# Mutating a nanobody against a bacterial DUF7673 protein

The target is a bacterial DUF7673 domain-containing protein.

Target sequence: MEDRVRFALEKLLNVAHGDTGQSRRVGNFLLAWWNAGVHGGFDLTDLADLDREICEDIITIFTFIAREETLSYPNAYKPEIIQIIRRWRPHVEID

Starting nanobody, numbered sequentially along the chain: QVQLVESGGGLVQPGGSLRLSCAASGFTFSSDSMTWVRQAPGKGPEWIATIFYSGFAFYDDSTKGRFTISRDNAKNTLYLQMTSLKPEDTALYYCAKEGDDIYVDDDDLYAYRGPGTQVTVSS

The two are predicted to dock like this:
Amino acid sequence: MEDRVRFALEKLLNVAHGDTGQSRRVGNFLLAWWNAGVHGGFDLTDLADLDREICEDIITIFTFIAREETLSYPNAYKPEIIQIIRRWRPHVEID
Amino acid sequence: QVQLVESGGGLVQPGGSLRLSCAASGFTFSSDSMTWVRQAPGKGPEWIATIFYSGFAFYDDSTKGRFTISRDNAKNTLYLQMTSLKPEDTALYYCAKEGDDIYVDDDDLYAYRGPGTQVTVSS
Repeated sequence: MEDRVRFALEKLLNVAHGDTGQSRRVGNFLLAWWNAGVHGGFDLTDLADLDREICEDIITIFTFIAREETLSYPNAYKPEIIQIIRRWRPHVEID
Repeated sequence: QVQLVESGGGLVQPGGSLRLSCAASGFTFSSDSMTWVRQAPGKGPEWIATIFYSGFAFYDDSTKGRFTISRDNAKNTLYLQMTSLKPEDTALYYCAKEGDDIYVDDDDLYAYRGPGTQVTVSS
């Protein structure tokens, strides 16, 4: 994974860990990648309610996802994703 | 070659404090995320905290407020400051760095790790 993609993902994880409306929207984006069947999809109109820098990081991640020959979920960040699930999907059981 | 060496463990009474260190070499420490993990006998690995290259930190709920992860990029050293220690904190503590494979299997999640330092909390 390129440093540019890793840095963008880590910034998005930090935003999603917060407690704001932008945090929730970025959480929705990351959880759609993690498991949309369980956590729901990402509403594209939410981009209008995100700061430009956050949108650029989402574009970086979206471009990475779109270009992968064998796409999977970002398991390297599983502990951080679990914290985001607990915050933004508190009724979903984690196992 | 990636090398991580933990230190600072030992025997401490309940309520006590310890600071763990992890000396890193063989990679660009300032550009990588670093993680503390612990493993008690008969249990699987338990994630404690991760600090990103930017300084942002994530903590497991069970130790949040008692443990603080930090890094000193000038010294290539990762720290875990532990306070209000409890007997259930007894474990082997090791540091790990993120690999380059974002899709890494659970079994390989902490493959780049040190040998660990023992923390024992007992009266």

Every structure and binding effect described here is computed, not measured.

## Step 1: D106N

The CDR3 mutation D106N is expected to hurt binding greatly. The aspartate forms a hydrogen bond with target N75 and a salt bridge with target K78, whereas asparagine only grazes them. The two side chains are nearly the same size, so the missing charge is a likely cause, although binder D100 and Y103 also lose hydrogen bonds. The starting design remains the template for the next mutation.

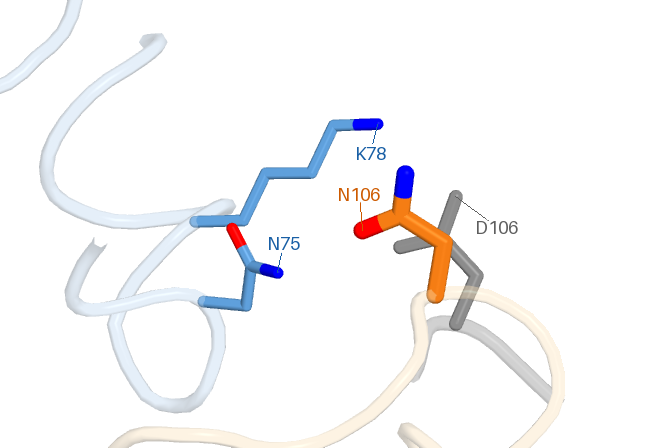
D106N beside target N75 and K78, with the old side chain gray, the new one orange and target residues blue. Only one of the repeated predictions is pictured each time, with dashes for its possible hydrogen bonds; only those that persist from model to model count as bonds in the text.

## Step 2: D32Y

D32Y, in CDR1, is computed to be favorable. The aspartate's salt bridge with target R6 gives way to a tyrosine lying against that arginine. Binder E98 now pairs with R6, and the backbone of binder Y53 gains a hydrogen bond to target E10. The exchange may pay because it adds packing while the arginine still has a charged partner. Y32 joins the template.

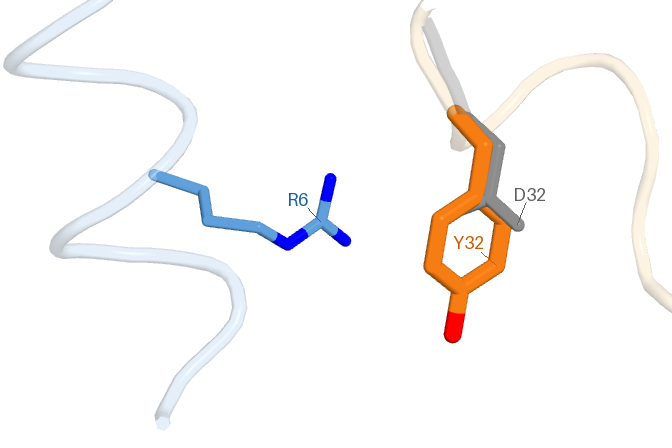
D32Y next to target R6.

## Step 3: I102N

Making I102N in CDR3 is computed to be strongly unfavorable. Isoleucine nestles against target M1, L9 and P74 while its backbone pairs with that of target N75 and A76. Asparagine makes hydrogen bonds to target Y73 and N75 but gives up the packing. A polar amide appears to be a poor substitute on this hydrophobic patch, and I102 stays.

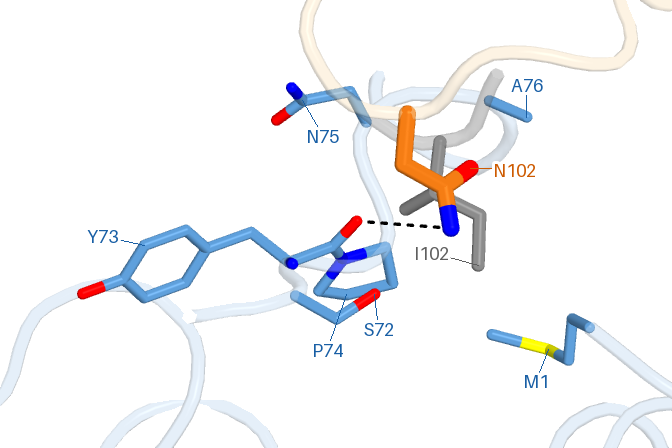
I102N near target M1 and S72 through A76, with the old binder overlaid on the new pose.

## Step 4: F52L

F52L, in CDR2, is expected to make little difference. Phenylalanine spans target E10, L13, Y77 and E80, and of these the smaller leucine holds only E10. The contacts do not explain why this costs so little, though leucine does keep the position nonpolar. The template keeps F52.

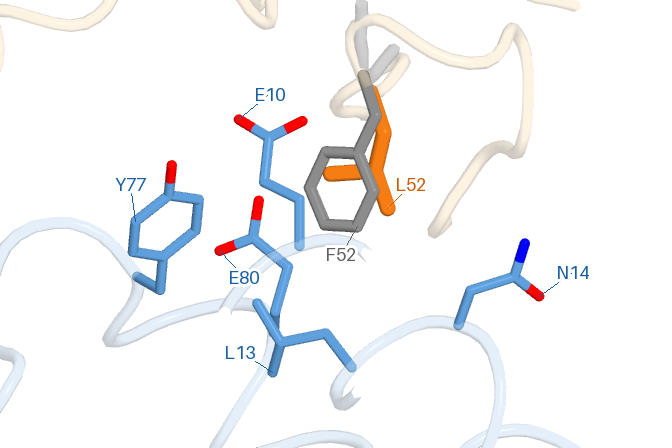
F52L among target E10, L13, N14, Y77 and E80.

## Step 5: F52R

Arginine at the same position, F52R, is expected to hurt badly. It gains a hydrogen bond to target N14 and a salt bridge with target E80, but no longer covers L13 or Y77. Binder T50 also loses its hold on E80. Unlike leucine, arginine brings charge to a partly hydrophobic surface and seems to compete with a neighbor, so it is set aside.

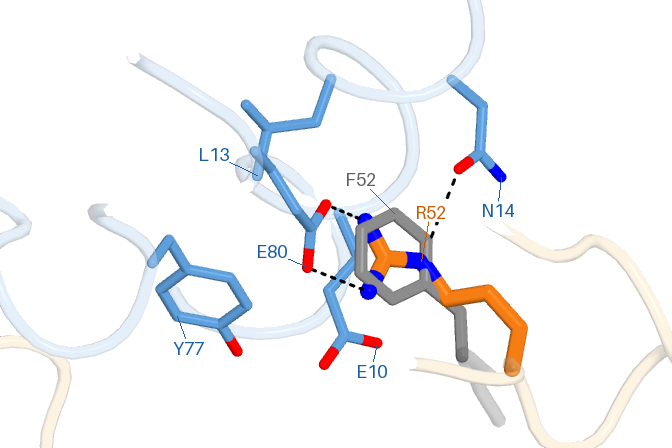
F52R with target E10, L13, N14, Y77 and E80.

## Step 6: T50K, F52Y and D105T

Together, T50K, F52Y and D105T are computed to be highly unfavorable. Lysine replaces the threonine's hydrogen bond to target E80 with a salt bridge and reaches the backbone of target A76. Tyrosine keeps the ring's contacts and also bonds to E80, while binder position 105 stays at the fringe. Crowding around E80 is plausible, but this step cannot single out one mutation. None is kept.

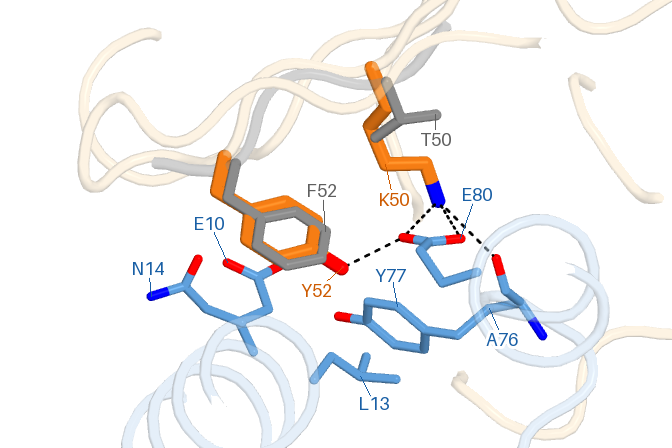
F52Y and T50K near target E10, L13, A76, Y77 and E80.

## Step 7: E98K

The CDR3 charge reversal E98K is expected to help. Glutamate pairs with target R6 and bonds to target Y77, but sits close to the like charge of target E10. Lysine still rests on Y77, and it forms a salt bridge with target E80 and a hydrogen bond to the backbone of target A76. A positive charge probably suits a site flanked by glutamates. K98 is carried forward.

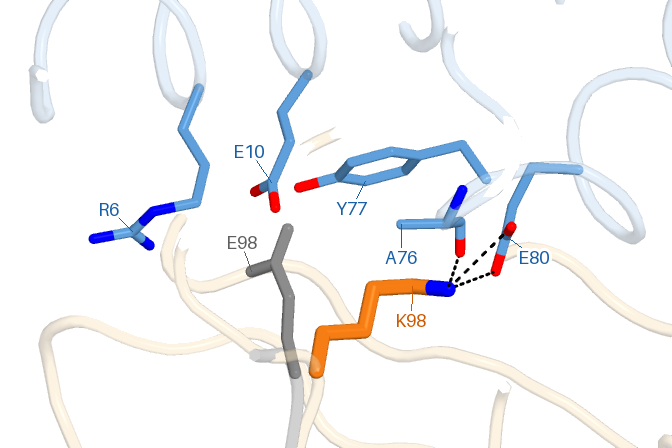
E98K amid target R6, E10, A76, Y77 and E80.

## Step 8: F56N

F56N, in CDR2, is computed to be roughly neutral. The ring lies against target N14 and H17, while asparagine lets go of H17 and adds a hydrogen bond to N14. On this polar surface the gain and loss may cancel. The template is unchanged.

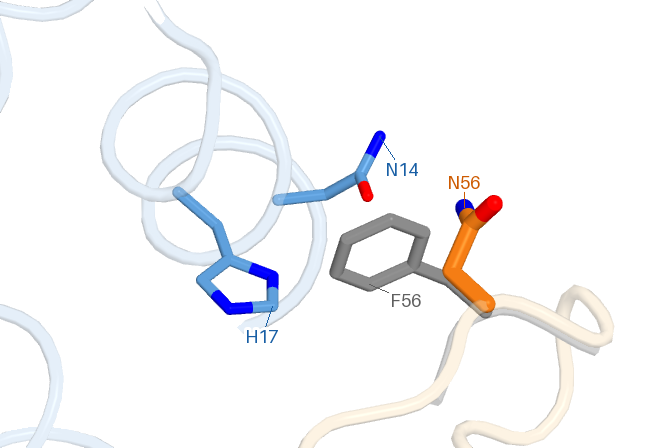
F56N beside target N14 and H17.

## Step 9: Y53F, F58V and Y110H

The combination of Y53F, F58V and Y110H is expected to hurt. Binder F58 covers target L13, H17, E80, Q83 and I84, but valine reaches only H17 and Q83. Binder F53 keeps its packing and adds a backbone hydrogen bond to target E10, and position 110 loses only a glancing contact. Removing the broad ring at 58 is a likely cause, though binder D106 also loses its salt bridge. All three mutations are dropped.

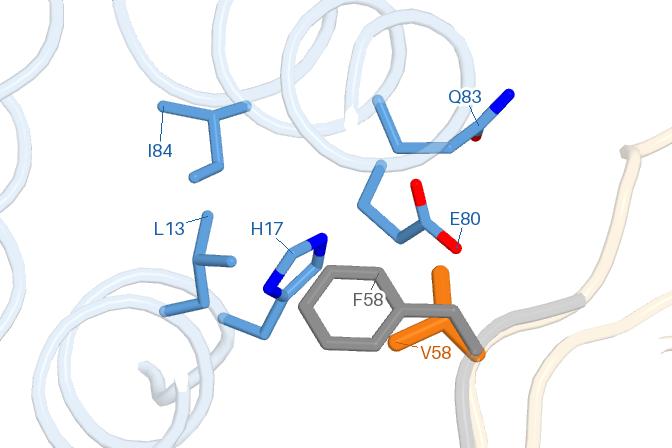
F58V facing target L13, H17, E80, Q83 and I84.

## Step 10: F52Y

On its own, F52Y is computed to be very unfavorable. The ring keeps its contacts and the added hydroxyl bonds to target E80, but binder T50 loses both its hydrogen bond and its packing there. As with arginine, a polar group at 52 seems to displace an existing partner of E80. A new hydrogen bond has to be weighed against what it disturbs. F52 stays.

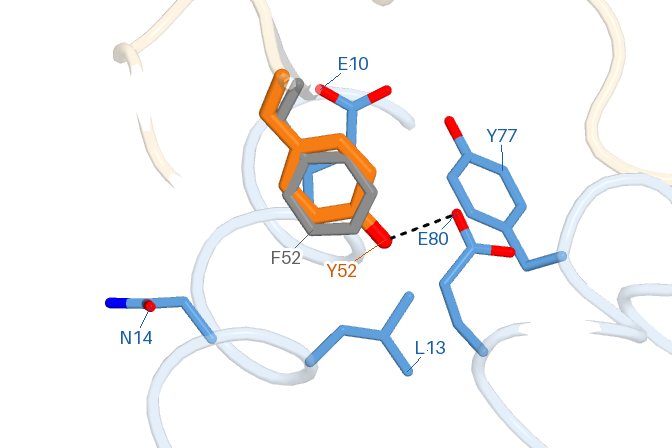
F52Y among target E10, L13, N14, Y77 and E80.

## Step 11: F56N, Y59S and Y103M

Little net change is expected from F56N, Y59S and Y103M. Asparagine again bonds to target N14, and binder position 59 only brushes target Q83 with either side chain. Methionine lies against target F64 and S72, where tyrosine leans on target N75. These positions appear tolerant, although offsetting effects are possible. The template stays as it is.

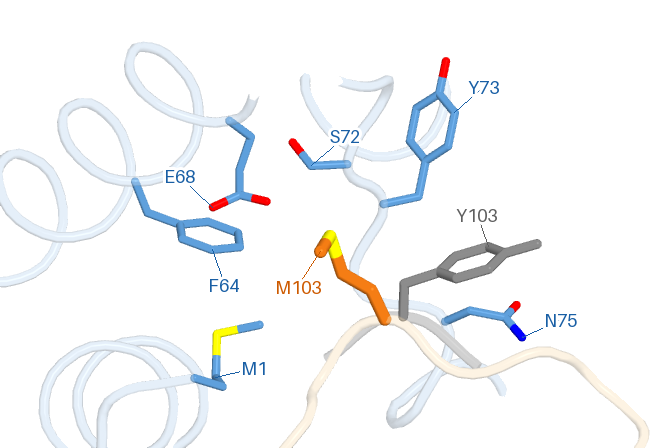
Y103M near target F64, E68, S72, Y73 and N75.

## Step 12: F52Y, Y53F and L109E

Combining F52Y, Y53F and L109E is expected to hurt severely. Binder Y52 again bonds to target E80 as binder T50 lets go. F53 preserves the packing against target F7 and E10, while glutamate at 109 loses leucine's contact with target A76. Given step 10, F52Y could be enough to explain the result, leaving the effect of the others unclear. The set is discarded.

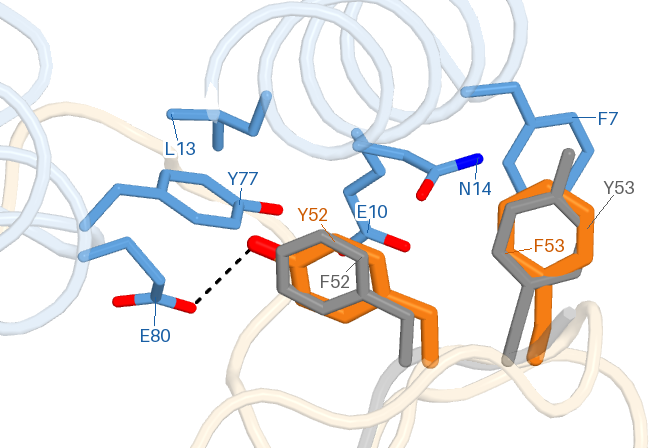
F52Y and Y53F with target F7, E10, L13, Y77 and E80.

## Step 13: T50V

T50V, in CDR2, is computed to be unfavorable. Valine has nearly the shape of threonine and still touches target E80, but it has no hydroxyl to bond with the carboxylate. This supports the idea that the hydrogen bond matters, and that its loss is part of the larger penalty for F52R and F52Y. The template retains T50.

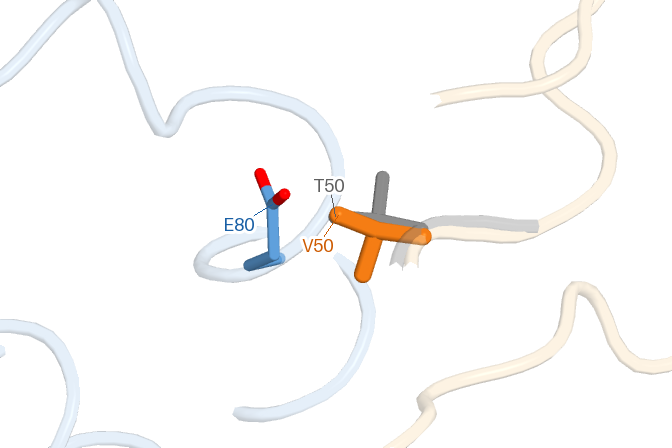
T50V next to target E80.

## Step 14: S31D, S33A and Y53F

S31D, S33A and Y53F are together expected to help. Binder D31 keeps the backbone hydrogen bond to target R6 and adds packing against target F7, despite the nearby negative charge of target D3. Alanine gives up the serine's hydrogen bond to target E10, while binder F53 gains one through its backbone and extends its packing to target K11. Broader contact with this helix may outweigh the costs, but no mutation can be credited alone. All three enter the template.

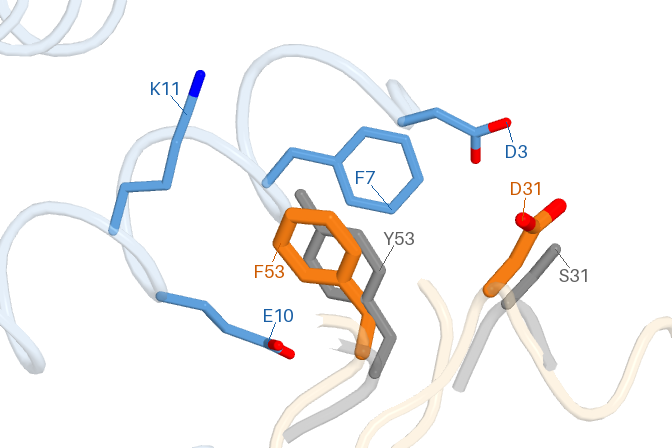
Y53F and S31D along target D3, F7, E10 and K11.

## Step 15: F52L

Repeated on the updated template, F52L is computed to be about neutral. Leucine again stays against target E10 and loses L13, Y77 and E80. Set beside arginine and tyrosine, it suggests that nonpolar character matters more here than the reach of a ring. F52 is retained.

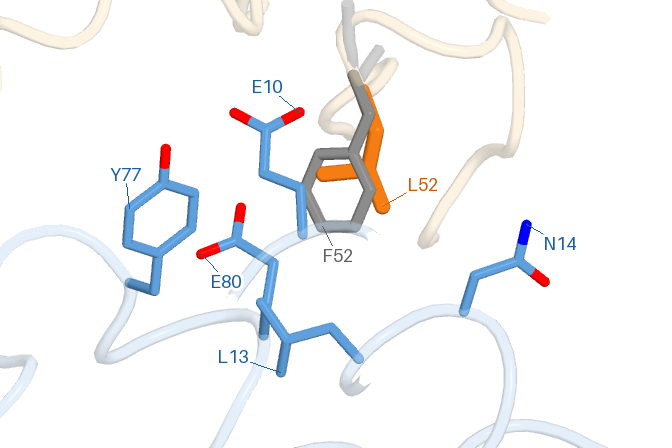
F52L beside target E10, L13, N14, Y77 and E80.

## Step 16: Y103F

Y103F, in CDR3, is expected neither to help nor to hurt appreciably. Tyrosine touches target Y73 and N75, whereas phenylalanine spreads over target W33, F64, E68, S72 and Y73. Neighboring binder I102 loses target V5 and F64, so the loop may simply be redistributing its packing. The template keeps Y103.

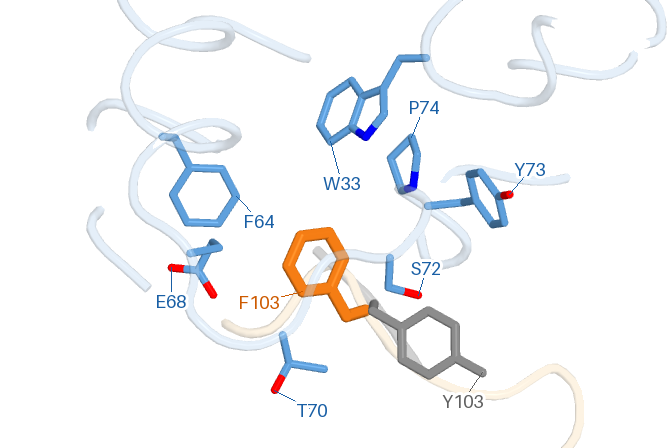
Y103F near target W33, F64, E68, S72 and Y73.

## Step 17: F53W, F58Y and V104H

As a group, F53W, F58Y and V104H are computed to be unfavorable. Tryptophan adds a hydrogen bond to target E10 but leaves K11, and tyrosine keeps the ring's packing while bonding to the backbone of target L13. At binder position 104, the backbone hydrogen bond to target N75 disappears, and nearby binder D100 and I102 lose contacts too. A less well seated CDR3 may outweigh the new bonds, though the mutations are not separated. None goes forward.

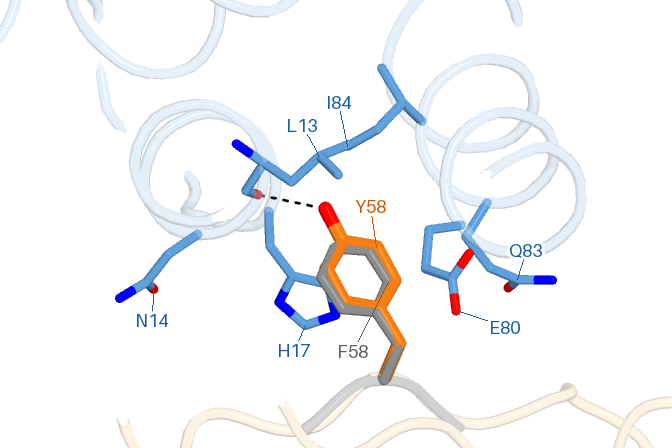
F58Y facing target L13, H17, E80, Q83 and I84.

## Step 18: K98N

K98N is expected to hurt. Lysine reaches target E80, Y77 and the backbone of A76, while the shorter, neutral asparagine only skims A76 and Y77. With both glutamate and asparagine faring worse than lysine, this position appears to favor length combined with positive charge. K98 remains.

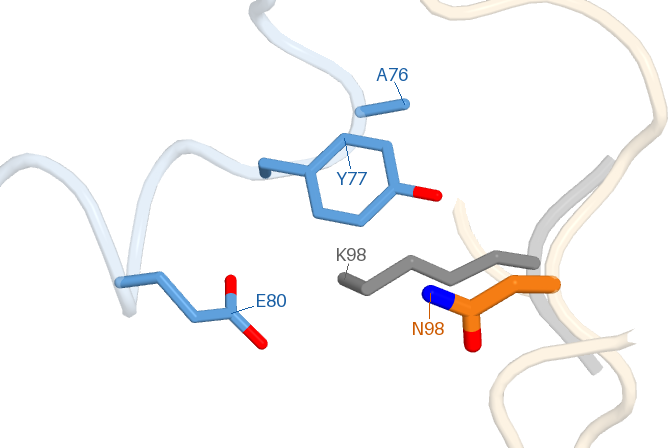
K98N beside target A76, Y77 and E80.

## Step 19: F53K, Y59K and D100S

The computed effect of F53K, Y59K and D100S is unfavorable. Lysine at 53 keeps target F7 but loses E10 and K11, and lysine at 59 stays peripheral. Serine at 100 removes a like charge near target D3, but also the salt bridge to target R6. The lost ring, the lost ion pair or both could be responsible, and the template is unchanged.

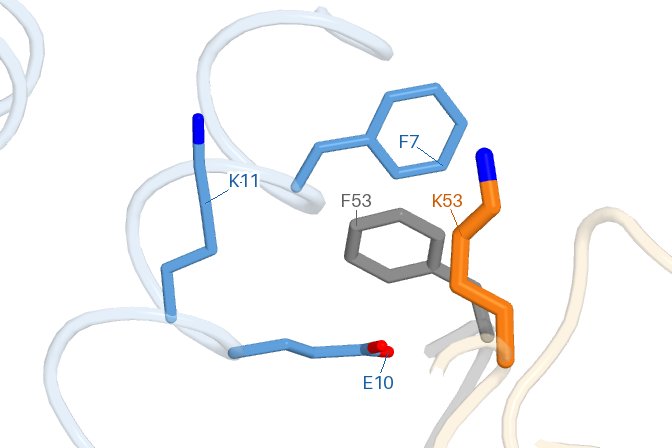
F53K near target F7, E10 and K11.

## What this target wants from a binder

The best design is the template from step 14, carrying S31D, D32Y, S33A, Y53F and E98K. It is computed to be far more favorable than the start, and its interface is predicted with confidence.

Final sequence: QVQLVESGGGLVQPGGSLRLSCAASGFTFSDYAMTWVRQAPGKGPEWIATIFFSGFAFYDDSTKGRFTISRDNAKNTLYLQMTSLKPEDTALYYCAKKGDDIYVDDDDLYAYRGPGTQVTVSS

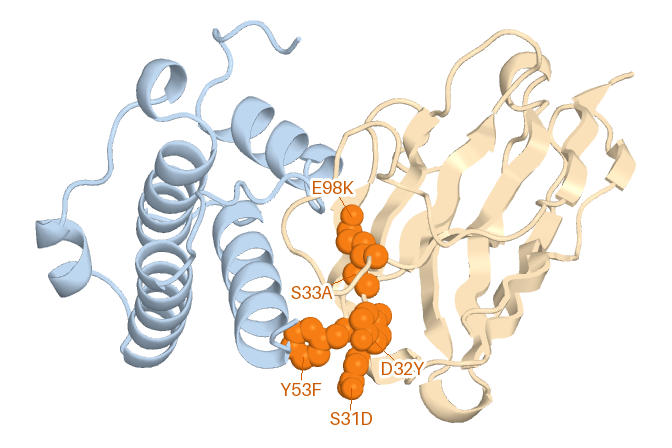
The final complex, with the target pale blue, the binder pale orange and side chains that differ from the start as orange spheres.

The predictions favor a particular arrangement around target E80: a small hydrogen bond donor at binder position 50, a long positive side chain at 98, and a nonpolar one at 52, either phenylalanine or leucine. Along the target's helices they favor aromatic packing, with binder Y32 on target R6 and, judging only from combined mutations, phenylalanines at 53 and 58.

Around target P74 to K78, they favor a hydrophobic side chain at binder position 102, an acidic one at 106, and intact backbone hydrogen bonds from 102 and probably 104. Binder positions 56 and 103 appear more forgiving.

They disfavor polar or charged groups at 52, a polar replacement at 102, removal of the hydroxyl at 50, and loss of charge at 98 or 106. Above all, they argue against adding a bond to target E80 at the expense of the one binder T50 already makes.